Scientist: The target is bacterial small ribosomal subunit protein bS20: MANSRSAEKRVKVNRQKRARNISGKSALKTIVKKYEAALANDPTSAPAHLRQAFKALDQAAAKGIIHKNTASRKKSRLSKRLAKNA

The starting design is a 94-residue minibinder: SLVDEAVRIASNARSEKEIEKAVKLVLRQGSPSEIYEFARRVAKMKDKRLASKTLAFAYEYAKKKGFPEEIVEHIEMYLIAASASLKEEEEAAQ

Backbone model:
């Protein structure tokens, strides 16, 4: 049975983990938005931004920030947009 | 233009030899921007199976010939895009 000091440490660690997950999801949004902007305004750079988005999605899945299936679905959606809009 | 001719050959290709002809025409003679335009236009073709086959050959050819990684990666991203579009079309037809 954990004592109160162990319980307090667990609360702090869980709070830090949630903050990192929120920050990681925000960073993913930024990277995806850069890709979407490139599709609209700079098609030549869009494939490079898509590759950056792939790396970020895979890294987030590996860190548990998002589920593996979520990363795969997002990669598929972003890829389809390159074929349509680039 | 070089890209216009290569895309015309690819879009009308009925054999692997014709696909190879289109790819070699642009990859051997084209600037990086011409190669990127070719890959982009092929990825947008209505026939997504032909698009995927053409981009797969271009990707493998560029790798074998030692093209700069930036060029190989651009082709790869369009190959992935065409393959995703093909999968979407197949799912919509069900």
């Amino acid at each position: 049975m954990a004592n109160s000091r162990s319980a307090e440490k667990r609360v702090k660690v869980n709070r830090q983990k949630r903050a990192r997950n929120i920050s990681g999801k925000s960073a993913l949004k930024t990277i995806v938005k850069k890709y979407e902007a490139a599709l609209a305004n700079d098609p030549t750079s869009a494939p490079a931004h898509l590759r950056q988005a792939f790396k970020a999605l895979d890294q987030a899945a590996a860190k548990g920030i998002i589920h593996k299936n979520t990363a795969s679905r997002k990669k598929s959606r972003l890829s389809k947009r390159l074929a349509k809009n680039a | 233009s070089l890209v216009d001719e290569a895309v015309r050959i690819a879009s009308n290709a009925r054999s692997e030899k014709e696909i190879e002809k289109a790819v070699k025409l642009v990859l051997r003679q084209g600037s990086p921007s011409e190669i990127y335009e070719f890959a982009r236009r092929v990825a947008k073709m209505k026939d997504k199976r032909l698009a995927s086959k053409t981009l797969a050959f271009a990707y493998e050819y560029a790798k074998k010939k030692g093209f700069p990684e930036e060029i190989v990666e651009h082709i790869e991203m369009y190959l992935i895009a065409a393959s995703a579009s093909l999968k979407e079309e197949e799912e919509a037809a069900q």

How does it sit?

Colleague: Mainly on its fifth helix. Binder Met77, Tyr78, Ile80 and Ala81 cover a hydrophobic patch formed by target Pro47, Leu50, Phe54, Leu82 and Ala83. On either side, binder Glu73 and Glu76 form salt bridges with target Arg51, and binder Glu88 with target Lys84. All structures and mutation effects here are computed predictions, not measurements.

Scientist: Taking that as the reference, is weaker binding expected from the binder mutation Glu88→Arg?

Colleague: No, better binding is expected, and this becomes the reference. Local contacts don't explain it: arginine loses the salt bridge and lies against the similarly charged target Lys80. New hydrogen bonds from binder Lys48 to target Ala83 and Asn85 may compensate.

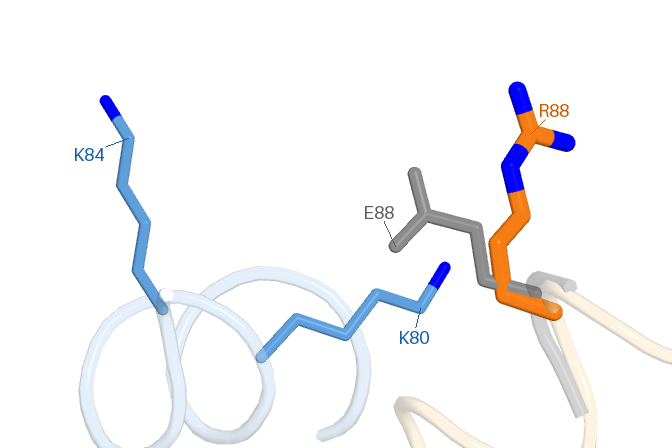
Glu88→Arg beside target Lys80 and Lys84, with the old side chain gray, the new one orange and target residues blue. Only one of the repeated predictions is pictured each time, with dashes for its possible hydrogen bonds; the text follows the consensus of the predictions, so the two can differ.

Scientist: Is Ala43→Ser predicted to gain or lose affinity?

Colleague: It is predicted to lose a great deal, with no reliable pose. Alanine only grazes target Ala83, so perhaps a hydroxyl is poorly accommodated there or unsettles the binder's third helix.

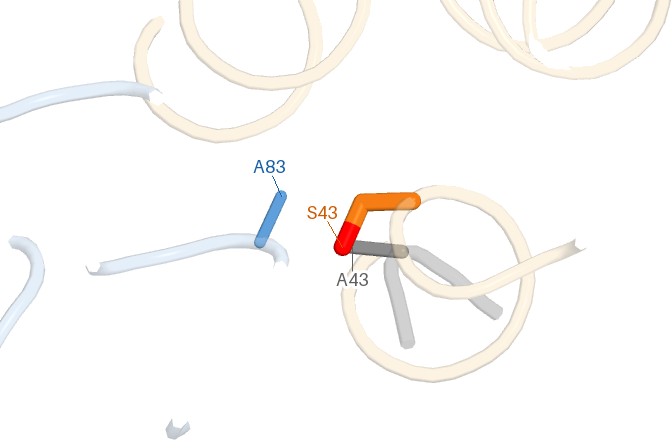
Ala43→Ser beside target Ala83.

Scientist: Should Ala43→Phe with His74→Phe and Ala84→Ile be considered a gain-of-binding variant?

Colleague: No, predicted binding falls sharply, and the binder cannot be placed with confidence. Its Ala43 skims target Ala83, its His74 rests on target Pro47, and its Ala84 brushes target Ser76, Ser79 and Lys80. Added bulk may crowd the interface, but no single mutation can be blamed.

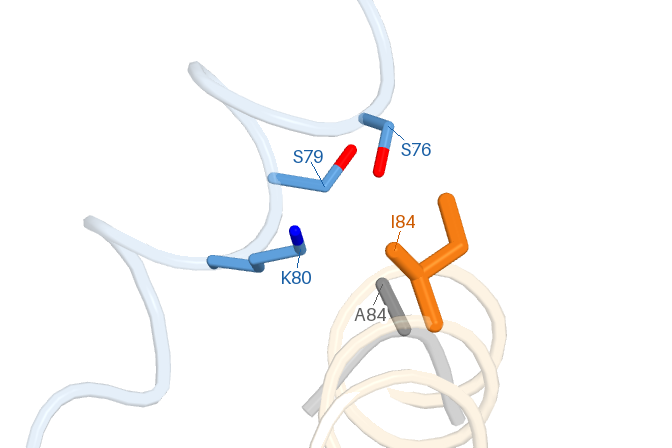
Ala84→Ile laid onto the earlier pose, with target Ser76, Ser79 and Lys80.

Scientist: Characterise the outcome of Ser85→Ala.

Colleague: Essentially unchanged predicted binding, so the reference stays. Both side chains only just reach target Lys80 and Ala83, suggesting the hydroxyl contributes little.

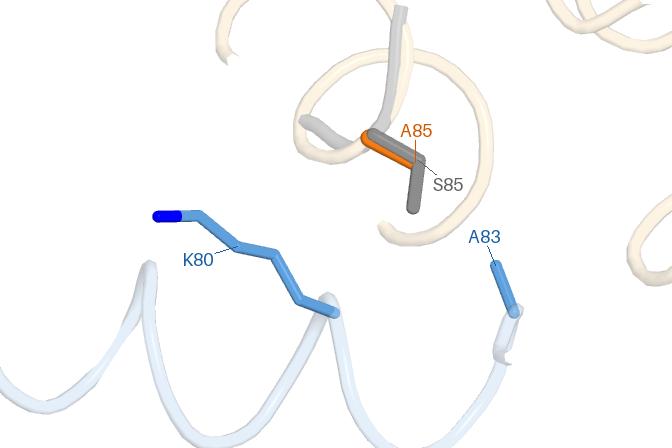
Ser85→Ala beside target Lys80 and Ala83.

Scientist: Would one expect His74→Tyr to bind less well than the reference?

Colleague: Yes, weaker binding is expected. The larger ring keeps target Pro47 and reaches target Arg51, but the pose shifts. Binder Lys48 loses its hydrogen bonds and binder Tyr78 leaves target Pro47, which may outweigh the contacts gained.

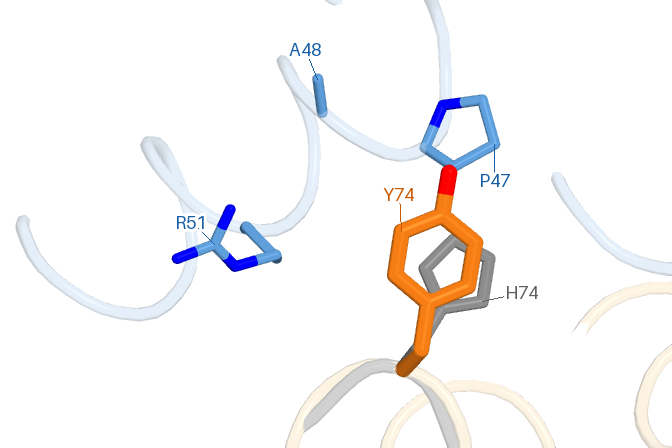
His74→Tyr with target Pro47, Ala48 and Arg51, the old binder laid onto the new pose.

Scientist: Assess whether Ser85→Val is expected to gain or lose affinity.

Colleague: It is expected to gain, and becomes the reference. Valine settles against target Lys80 and Ala83, which serine hardly reaches. Its branched hydrocarbon probably suits the lysine's aliphatic stem and the alanine's methyl group.

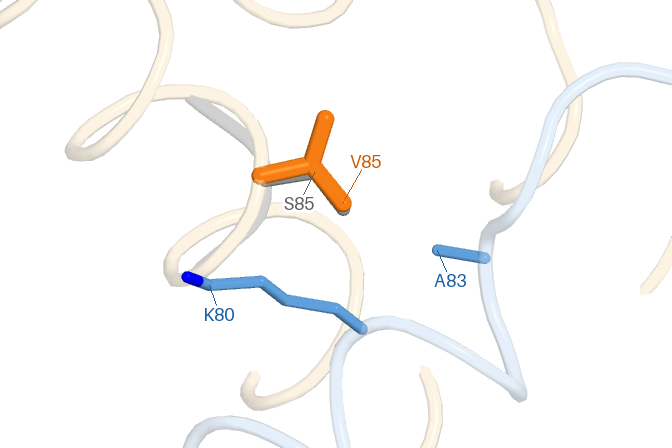
Ser85→Val beside target Lys80 and Ala83.

Scientist: Does combining Lys48→Gln, Glu76→Arg and Ala81→Ser give a gain of binding?

Colleague: No, a large loss is predicted. Binder position 48 gives up its hydrogen bonds, and position 76 its salt bridge to target Arg51. Binder Ser81 adds hydrogen bonds to the target backbone at Ser79 and Ala83, but brings a polar group against hydrophobic target Leu82. This variant alone cannot separate those effects.

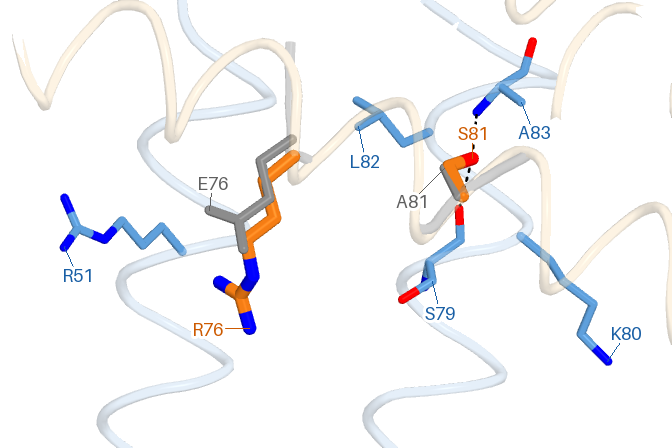
Ala81→Ser and Glu76→Arg with target Arg51, Ser79, Leu82 and Ala83.

Scientist: How would you characterise Glu76→Arg alone?

Colleague: Predicted binding is about the same, and the reference stays. The bridge to target Arg51 goes, while binder Lys44 gains a hydrogen bond to the backbone of target Lys84. That bridge seems dispensable, pointing to the other two mutations, or the combination, for the previous loss.

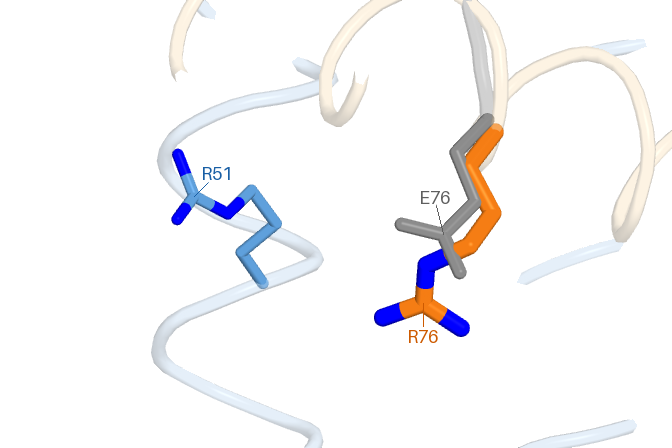
Glu76→Arg beside target Arg51.

Scientist: Is weaker binding expected from Lys44→Asn, Lys46→Arg and Ile80→Leu together?

Colleague: Yes, weaker binding is predicted. Binder Asn44 still meets target Ala83, but position 46 loses its faint contact with target Asn85, and leucine only grazes target Phe54, where isoleucine packs. The pose shifts, breaking binder Glu73's bridge to target Arg51 and binder Lys48's bond to target Ala83. Each mutation's share is unclear.

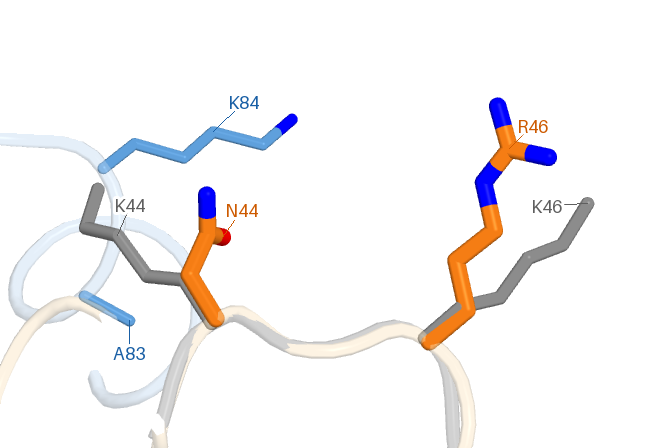
Lys44→Asn and Lys46→Arg with target Ala83 and Lys84, the old binder laid onto the new pose.

Scientist: Is Lys48→Tyr predicted to gain or lose affinity?

Colleague: A loss is predicted. Lysine's flexible chain carries an amine to target Asn85 and the backbone of target Ala83, whereas tyrosine finds no lasting contact. Those hydrogen bonds probably help secure the end of the target helix.

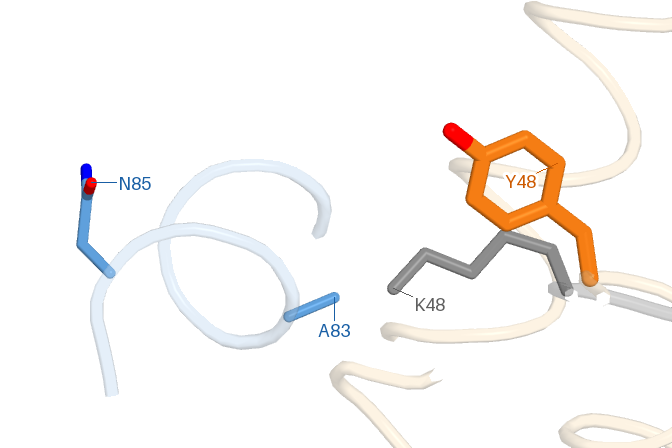
Lys48→Tyr beside target Ala83 and Asn85.

Scientist: Should Tyr78→Val count as a gain-of-binding variant?

Colleague: No, modelled binding drops steeply, leaving no dependable pose. The tyrosine ring spans target Pro47 and Leu82, and valine is presumably too short to do so.

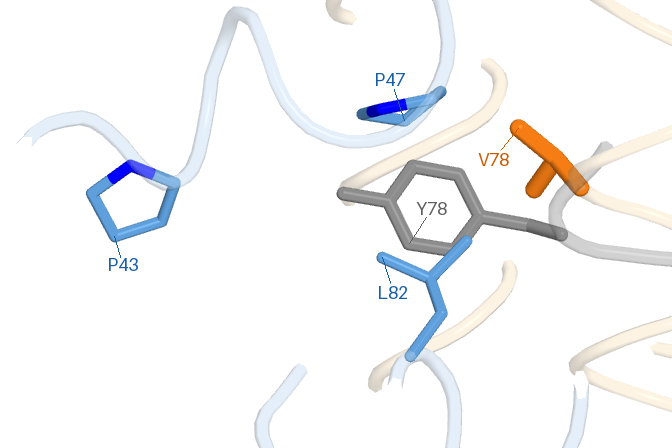
Tyr78→Val with target Pro43, Pro47 and Leu82.

Scientist: Characterise the outcome of Ala81→Tyr.

Colleague: Severely impaired predicted binding, without a convincing pose. Alanine's methyl group nestles against target Ser79, Leu82 and Ala83, where an aromatic ring probably cannot fit.

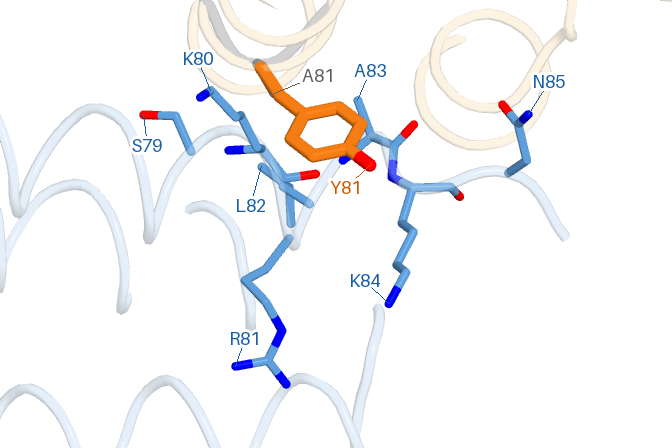
Ala81→Tyr laid onto the earlier pose, with target Ser79 through Asn85.

Scientist: Would one expect Glu18→Asp, Phe67→Lys and Arg88→Glu together to bind less well?

Colleague: No, better binding is expected, and all three enter the reference. Binder Glu88 replaces a like-charge pairing with salt bridges to target Lys80 and Lys84, and binder Val85 now also reaches target Lys84. Binder positions 18 and 67 make no sustained target contact before or after. Charge pairing is a plausible contributor, but it isn't isolated, and arginine fares better than glutamate in the starting background.

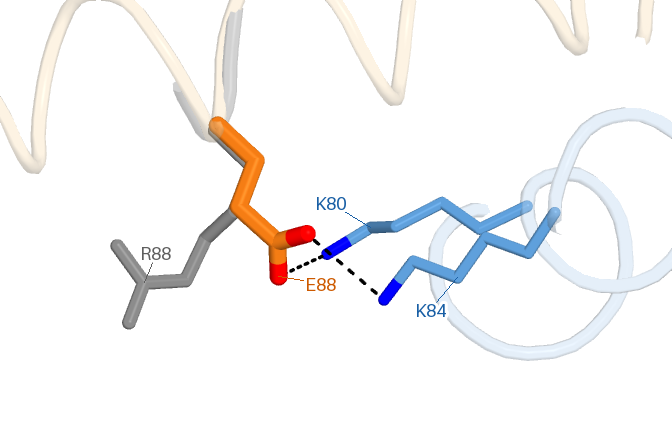
Arg88→Glu beside target Lys80 and Lys84.

Scientist: Assess the predicted affinity of Ala43→Tyr with Lys44→Glu and His74→Val.

Colleague: It is computed to be far lower, with no trustworthy pose. In the reference, binder Ala43 and Lys44 lie by target Ala83, while binder His74 rests on target Pro47 and hydrogen-bonds to the backbone of target Thr44. Crowding, charge reversal or losing that bond could each contribute.

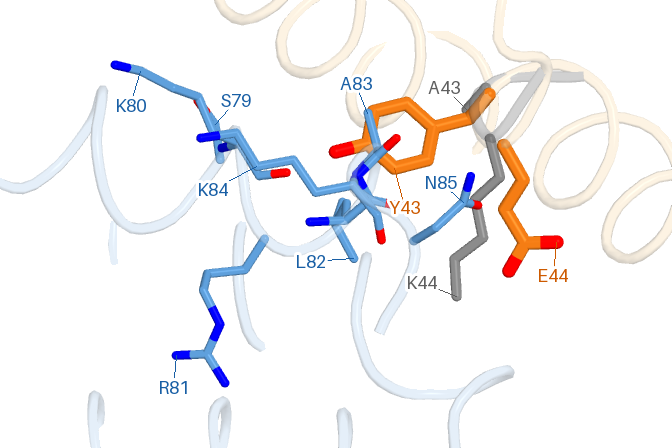
Lys44→Glu and Ala43→Tyr laid onto the earlier pose, with target Ser79 through Asn85.

Scientist: Is Ala81→Glu a gain-of-binding mutation?

Colleague: No, a heavy loss is predicted, and the binder's placement becomes uncertain. Alanine sits against target Leu82, so glutamate would probably force both bulk and charge into a tight hydrophobic contact.

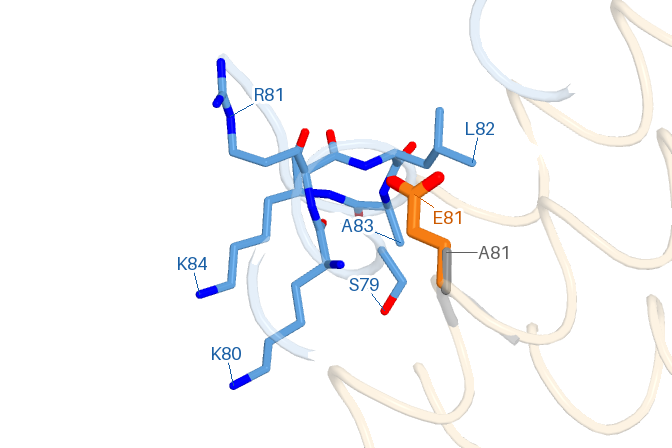
Ala81→Glu laid onto the earlier pose, with target Ser79 through Lys84.

Scientist: What is the binding outcome of Pro68→Ser?

Colleague: Little predicted change, so it isn't kept. Neither residue engages the target from this binder loop.

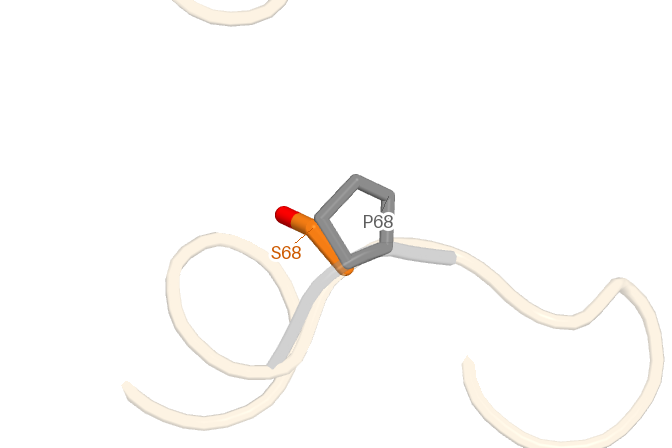
Pro68→Ser, with no target residue close enough to draw.

Scientist: Is Val85→Phe expected to bind less well?

Colleague: Yes, weaker binding is predicted. Phenylalanine keeps valine's contacts with target Lys80 and Lys84 and adds target Ala83. However, binder Lys44 loses target Ala83, and binder Glu88 its bridge to target Lys84, so the ring may gain contact at its neighbours' expense.

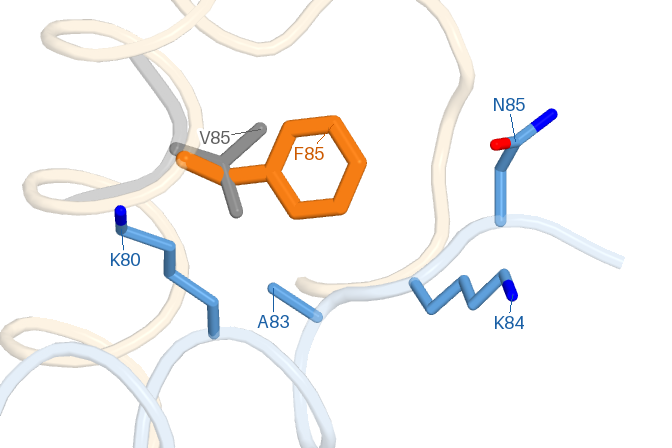
Val85→Phe with target Lys80, Ala83, Lys84 and Asn85.

Scientist: Which design comes out best overall?

Colleague: The one carrying Glu18→Asp, Phe67→Lys and Ser85→Val, with Glu88 restored. Its interface is confidently modelled, and its predicted binding is far better than the starting design's: SLVDEAVRIASNARSEKDIEKAVKLVLRQGSPSEIYEFARRVAKMKDKRLASKTLAFAYEYAKKKGKPEEIVEHIEMYLIAASAVLKEEEEAAQ

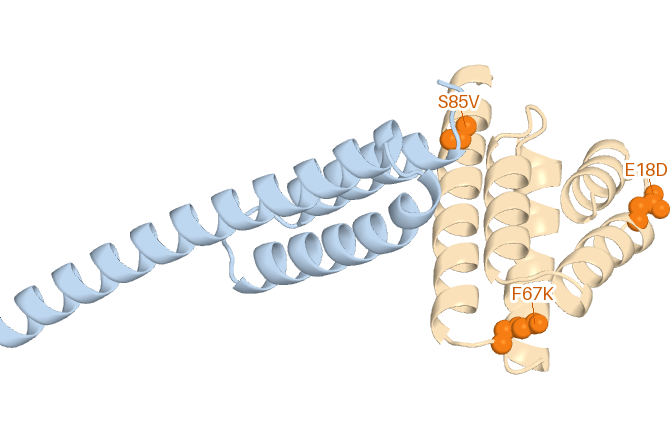
The final complex, with the target pale blue, the binder pale orange and side chains that differ from the start as orange spheres.

Scientist: What does this target want from a binder?

Colleague: The predictions favor a close-fitting hydrophobic helix face. Binder Met77 and Ile80 cover target Phe54, a large ring at binder position 78 spans target Pro47 and Leu82, and a small alanine at binder position 81 lets the helices approach. Binder position 85 does best with mid-sized, nonpolar valine, ahead of serine, alanine or phenylalanine.

Around that core, they favor hydrogen bonds to the target backbone from binder Lys48 and His74. Binder Glu73 and Glu88 pair with the target's basic residues, although the preferred charge at 88 is unsettled and the bridge from binder Glu76 appears optional.

They disfavor replacing binder Ala43, adding bulk or charge at 81, shrinking 78, and placing tyrosine at 48 or 74.